A methionine in a loop of Peptidase S14, from Burkholderiales, marks one end of a binding site that continues along helices bearing both hydrophobic and charged side chains.

The target sequence: MIPDELLKHPTIRLHGKVDDAMLDRFMEQMAAAIDSAGPVLLELTTTGGDAEIGRRIATDVILARERLGLDLVFLGKAVVYSAGVSIMSGFPSTKRFLTRDCMLLIHERRLNKTLELKGAMRGMEALVKDTLAEIESALQMERTAFECLVAGSDVTLDELMKRIGQSDWYVSDAQALKMKLIAGIL

The starting design, a 93-residue minibinder: HLSEAEQLELMQEALARQRAEQAELLEEAEGLTFEEAVDRLVKQHKDFVEELYEIAGGDLDNELFKEHANIGRQDVIEVFKVLYEINYKKKQQ

Folding the sequences together gives this model.
């Protein structure tokens, strides 16, 4: 599926925390690749990071695929955790690959907030409602990412949500393939 | 004027009452609109924080007040997530 030359020289190479620096590297490499006629390989190794940045990268992948016709292929190497899975979800399951022994971690976004109640008694109701609205936005973003993740696979959204609600879900390369979350193992 | 031990006991009782109200809300949630459930959750929490404030003698810097307010707030977030899931499943029908 993936040509050897592309494995030697992946088009977009991302590693480390999902943060502003990773987004900058992605944007620069995507800009260089945006007019490619052939496959564009994005390789990723990450232990996670910022969920919003992960979603931003996924959004750019989706737009490039759907509006610009770019042939984007995902290759996860070693670990693809948390926000990294959100990036992977931007690719259709038929365009996702993992190296042998690559591990995925799928888990609920932690929405812990601590707010100081400085003079908050007068404005407390509004403050709580604003916090819940922020949480609602985060839940919507998470739900969208998970819908994209399971699309075309043997995993339903309900099954995913139940499984990760119990505990963090570490998914091996073999398990990901069996459930059709990916198209192949290299 | 309450001792620290008396404040702690009363704040723990208030937290238990909020949790009981939240459990009742979740049992009733299928019959409520999302807006109705969230309004009730927020009102219950407001009443809870006001009670903590009174137990603390109106002192927002009281450490027991801050600790229990934060715990109760974390509980509200968890209940909200459940209400969101219930509402999401209703929209799927």
């Amino acid at each position: 599926m993936i040509p050897d030359e592309l494995l030697k020289h992946p088009t977009i190479r991302l590693h480390g925390k999902v943060d502003d620096a990773m987004l900058d590297r992605f944007m620069e490499q995507m800009a260089a690749a945006i007019d490619s006629a052939g496959p564009v390989l994005l390789e990723l190794t990450t232990t996670g990071g910022d969920a919003e940045i992960g979603r931003r990268i996924a959004t750019d992948v989706i737009l490039a695929r759907e509006r610009l016709g770019l042939d984007l292929v995902f290759l996860g190497k070693a670990v693809v955790y948390s926000a990294g899975v959100s990036i992977m979800s931007g690719f259709p399951s038929t365009k996702r690959f993992l190296t042998r022994d690559c591990m995925l971690l799928i888990h609920e976004r932690r929405l812990n907030k601590t707010l100081e109640l400085k003079g908050a008694m007068r404005g407390m109701e509004a403050l709580v409602k604003d916090t819940l609205a922020e949480i609602e936005s985060a839940l919507q973003m998470e739900r969208t990412a998970f819908e994209c993740l399971v699309a075309g696979s043997d995993v339903t959204l309900d099954e995913l949500m139940k499984r990760i609600g119990q505990s963090d879900w570490y998914v091996s390369d073999a398990q990901a393939l069996k459930m059709k979350l990916i198209a192949g193992i290299l | 004027h309450l001792s620290e031990a008396e404040q702690l006991e009363l704040m723990q009782e208030a937290l238990a009452r909020q949790r009981a109200e939240q459990a009742e809300l979740l049992e009733e949630a299928e019959g409520l609109t999302f807006e109705e459930a969230v309004d009730r959750l927020v009102k219950q929490h407001k009443d809870f924080v006001e009670e903590l404030y009174e137990i603390a003698g109106g002192d927002l810097d009281n450490e027991l007040f801050k600790e229990h307010a934060n715990i109760g707030r974390q509980d509200v977030i968890e209940v909200f997530k459940v209400l969101y899931e219930i509402n999401y499943k209703k929209k799927q029908q």

That methionine is the target's M121. The binder meets the site with helix 2, helix 3 and the loop between them. All structures and binding effects here are computed rather than measured, so they may be mistaken. Each step mutates the template, the best design so far, and is compared with it.

Binder Y88, on helix 3, rests against target R143 and L157 and hydrogen-bonds to E147. What does Y88F do?

Prediction: The variant is predicted to bind more weakly. F88 makes no lasting contact, and the binder shifts position. The missing hydroxyl probably anchors the tyrosine ring through E147, and the template keeps Y88.

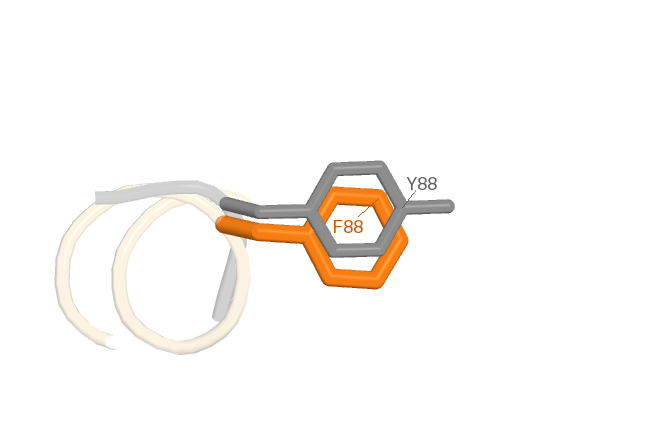
Y88F, with the old binder laid onto the new pose, shows the old side chain in gray and the new in orange, while target residues, blue in close-ups, are too distant to appear. Here and below, any dashes link polar atoms that lie close in one sampled model; the text follows the consensus of the predictions, so the two can differ.

In the binder's loop, L60 touches target M121. How does L60I fare?

Prediction: Far weaker binding is expected, so leucine stays. The variant cannot be placed reliably on the target, leaving no contacts to explain the loss. Branching next to the backbone may disturb the loop.

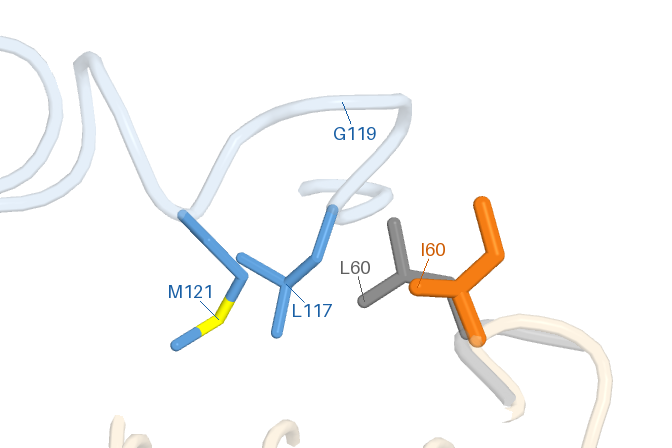
L60I is laid onto the earlier pose beside target L117, G119 and M121.

What follows from V76I, where the binder's helix 3 valine lies against target L132?

Prediction: This design is predicted to bind more weakly and is dropped. I76 only grazes target V128. Some contacts appear elsewhere, but binder V49 and L60 lose M121, and binder E85 nears the like-charged target D158. The extra bulk may nudge the binder out of register.

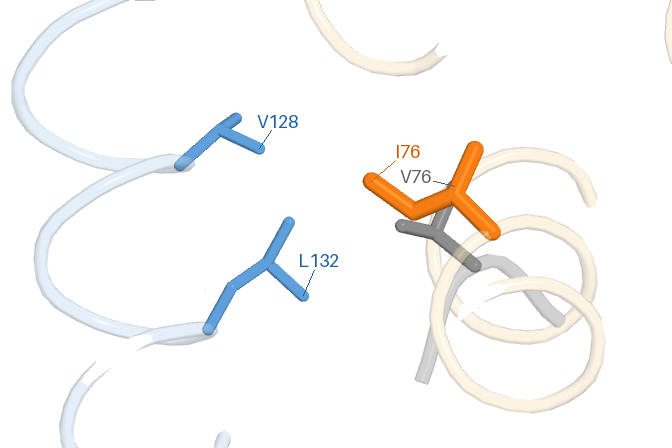
V76I appears with target V128 and L132.

Binder F80, on helix 3, covers target L132, I135 and E136. What happens with F80P?

Prediction: Modelled binding is much weaker, and F80 is retained. No dependable bound arrangement emerges. Proline removes the aromatic surface and lacks the backbone NH a helix needs, and either could contribute.

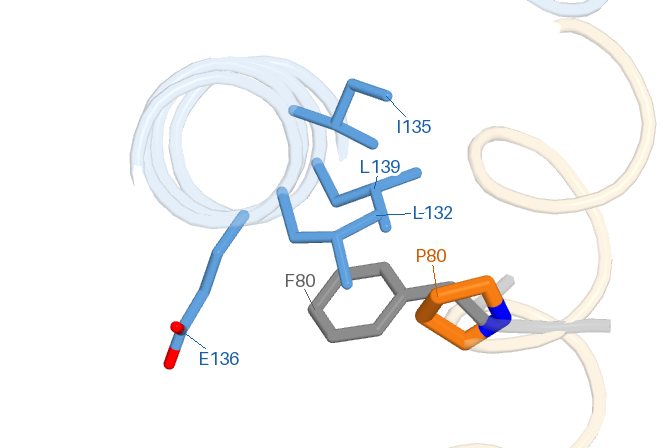
F80P is laid onto the earlier pose near target L132, I135, E136 and L139.

On the same helix, binder R73 contacts target L115. What is the effect of R73L?

Prediction: The mutant is predicted to bind more tightly and becomes the template. L73 meets target T114 as well as L115, and binder Y84 gains a hydrogen bond to the backbone of target Q140. Arginine has no salt bridge here, so a nonpolar side chain likely suits this patch better.

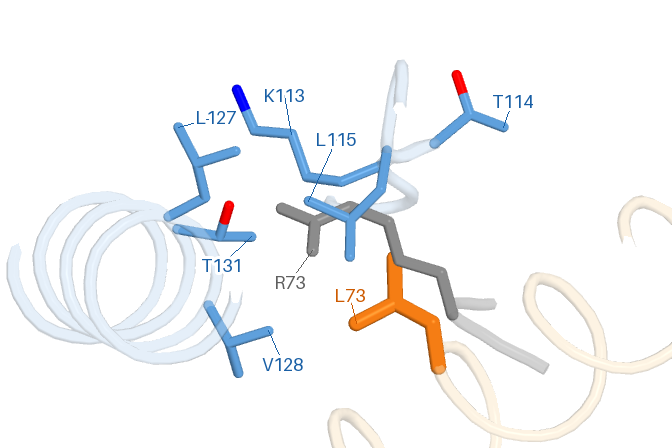
R73L is shown among target K113, T114, L115, L127, V128 and T131.

Binder E85, further along helix 3, forms a salt bridge with target R143. Where does E85W lead?

Prediction: Computed binding is tighter, and W85 is carried forward. Its ring lies against target L157, D158 and M161. Binder N70 gains a hydrogen bond to the backbone of target L115, and binder K81 pairs with target E108, while the bridge from binder D39 to target K129 is lost. Covering nonpolar surface seems worth more than the original charge pair.

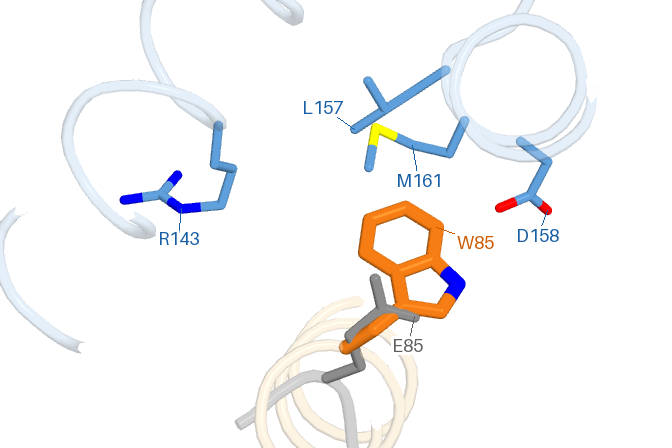
E85W faces target R143, L157, D158 and M161.

Binder F80 now spans target L132, I135, E136 and L139. How does F80H compare?

Prediction: It is predicted to bind more weakly, so the template stands. H80 keeps L132 and E136 but loses I135 and L139, and binder N70 loses its hydrogen bond to the target. A smaller, more polar ring probably covers this hydrophobic stretch less well.

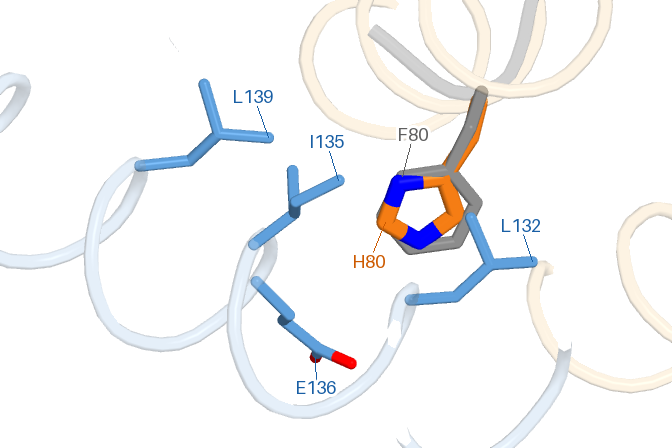
F80H is drawn with target L132, I135, E136 and L139.

In the current template, binder L73 touches target K113 and L115. What comes of L73F?

Prediction: Binding is expected to stay about the same, and leucine remains. F73 also reaches target T114 and T131, but binder H45 loses target V128 and binder N70 loses its bond to L115. The gains and losses may cancel.

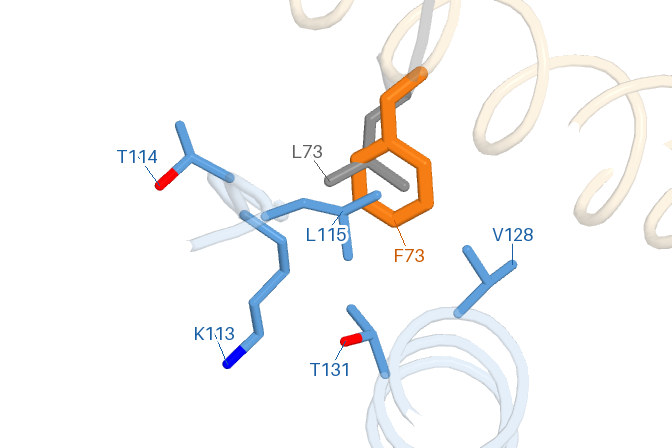
L73F sits beside target K113, T114, L115, V128 and T131.

Binder H45, on helix 2, touches target V128. Binder Y84, on helix 3, contacts target E136, L139 and Q140, bonding to the Q140 backbone. What does H45F+Y84S do?

Prediction: The double mutant is predicted to bind more tightly, and both mutations enter the template. F45 nestles against target L115, M124 and V128, while S84 hydrogen-bonds to target E136 and R143. Binder D39 regains its salt bridge, and binder K46 loses contact with target E125. A hydrophobic ring among nonpolar residues and a hydroxyl among charges are both plausible gains, but neither is tested alone.

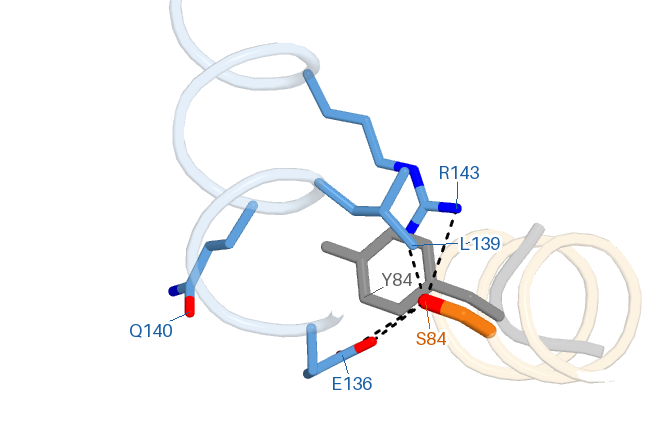
Y84S is pictured with target E136, L139, Q140 and R143.

On helix 3, binder F65 leans on target L117, while F80 covers target L132, I135, E136 and L139. What about F65N+F80V?

Prediction: Weaker binding is predicted, and neither mutation is kept. N65 just brushes L117, and V80 holds only L132. Binder F34 and A69 pick up contacts, but L60 leaves target A120 and M121. Lost aromatic packing is a likely cause, though the two effects cannot be separated.

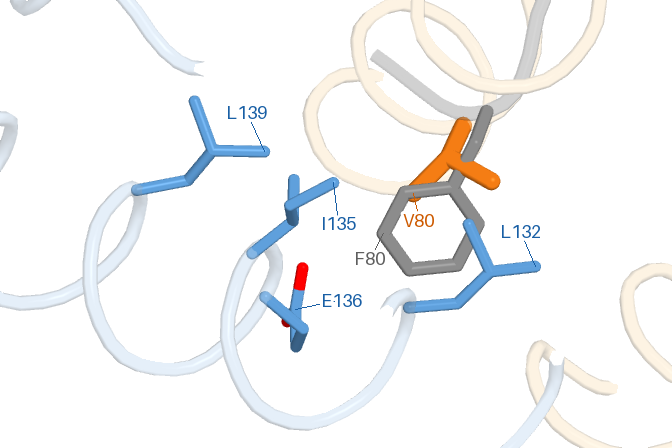
F80V appears against target L132, I135, E136 and L139.

Binder N70, on helix 3, touches target T114 and hydrogen-bonds to the L115 backbone. How does the design respond to N70Q?

Prediction: Modelled affinity hardly moves, so N70 stays. Q70 bonds to the backbones of target K113 and L115, but binder Q74 loses its own bond to K113, and binder L73 loses T114. The longer amide seems merely to redistribute contacts.

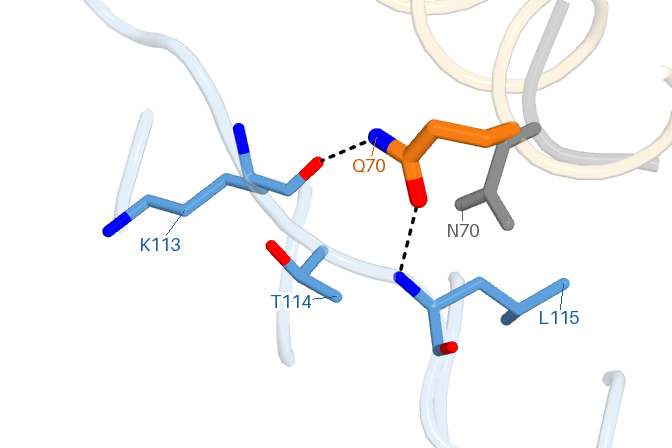
N70Q lies alongside target K113, T114 and L115.

Back in the binder's loop, L60 now contacts target G119, A120 and M121. What results from L60A?

Prediction: The variant is predicted to bind about as tightly, and the template is unchanged. A60 only skims target L117 and G119, so leucine's contacts appear dispensable. This suggests that isoleucine's trouble comes from its shape rather than from lost packing.

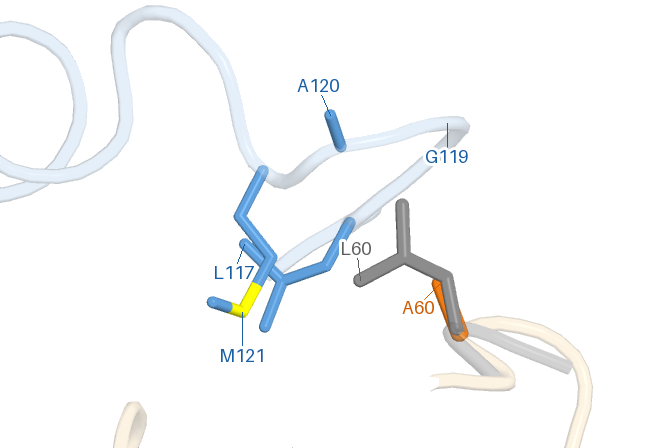
L60A is shown with target L117, G119, A120 and M121.

Binder W85 rests on target R143, L157, D158 and M161. What does W85Y bring?

Prediction: Computed binding is similar, and tryptophan remains. Y85 keeps R143 and M161, gives up L157 and hydrogen-bonds to D158. That bond may compensate for the smaller ring.

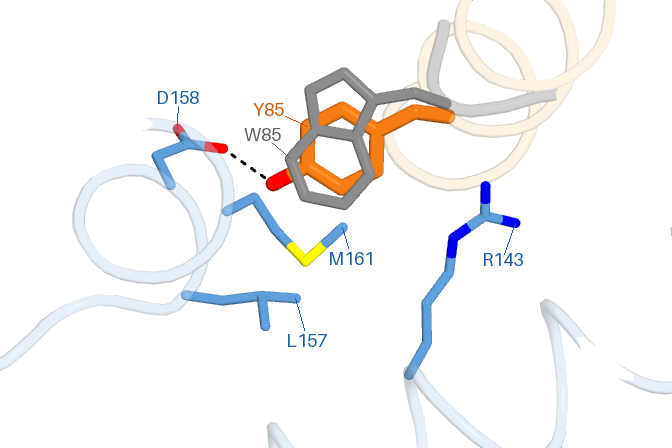
W85Y is drawn beside target R143, L157, D158 and M161.

On helix 2, binder K46 lies along target M124. How does K46R turn out?

Prediction: No clear change in binding is expected, and K46 is retained. R46 keeps M124 and adds a salt bridge to target E125. Such a pair may gain little when water competes for both charges.

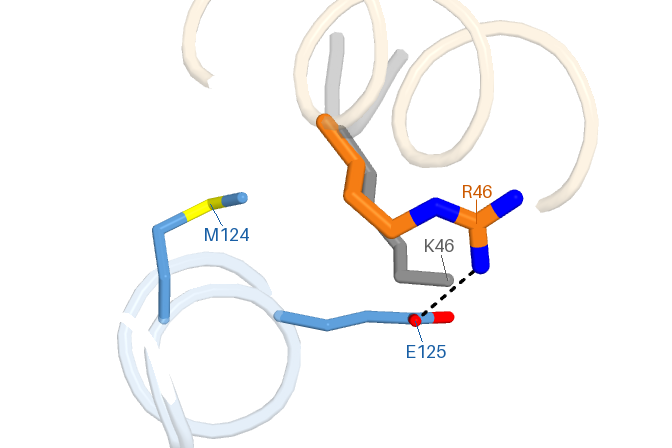
K46R appears with target M124 and E125.

Near the end of helix 3, binder Q92 hydrogen-bonds to target E147. What happens with Q92P?

Prediction: Predicted binding is essentially unchanged, and the template keeps Q92. P92 has no stable contact with the target, while binder F34 gains one with target E136. Proline is probably tolerated because little helix follows it, unlike at position 80.

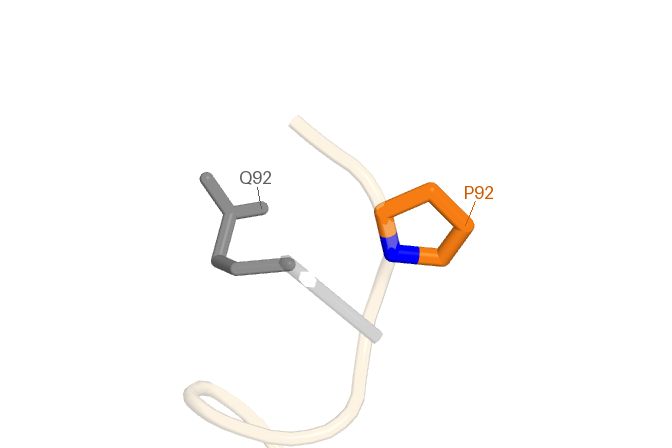
Q92P is shown with the old binder laid onto the new pose and no target residue near enough to draw.

The best design overall carries H45F+R73L+Y84S+E85W. It is predicted to bind far more tightly than the starting design, and its interface is modelled with confidence.

The final sequence: HLSEAEQLELMQEALARQRAEQAELLEEAEGLTFEEAVDRLVKQFKDFVEELYEIAGGDLDNELFKEHANIGLQDVIEVFKVLSWINYKKKQQ

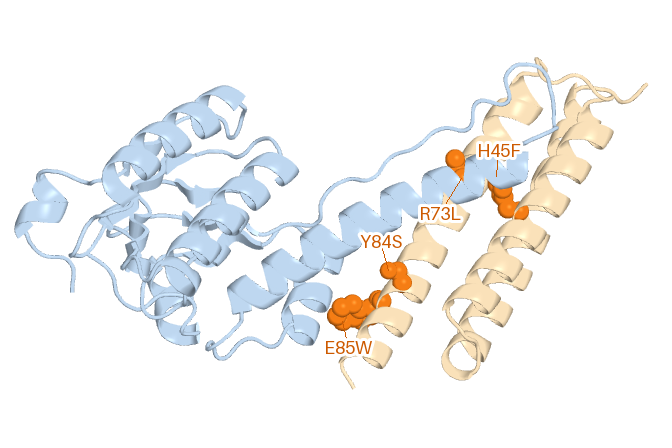
The final complex shows the target in pale blue and the binder in pale orange, with side chains that differ from the start as orange spheres.

The predictions favor a binder with a hydrophobic center: phenylalanine at 80 over target L132, I135 and L139, a compact valine at 76, and leucine or phenylalanine at 73 against the target loop around L115. Further along helix 3, they favor tryptophan or tyrosine at 85 beside target M161, and tyrosine at 88 to bond with target E147. Phenylalanine at 45 and serine at 84 are supported as a pair, and either amide side chain at 70 can reach the target's backbone.

They argue against proline or histidine at binder position 80, isoleucine at 60 or 76, removing the hydroxyl at 88, and giving up the rings at 65 and 80 together. An added salt bridge at 46 or a lost hydrogen bond at 92 makes little difference to predicted binding, so weigh each contact by where it sits and what it displaces.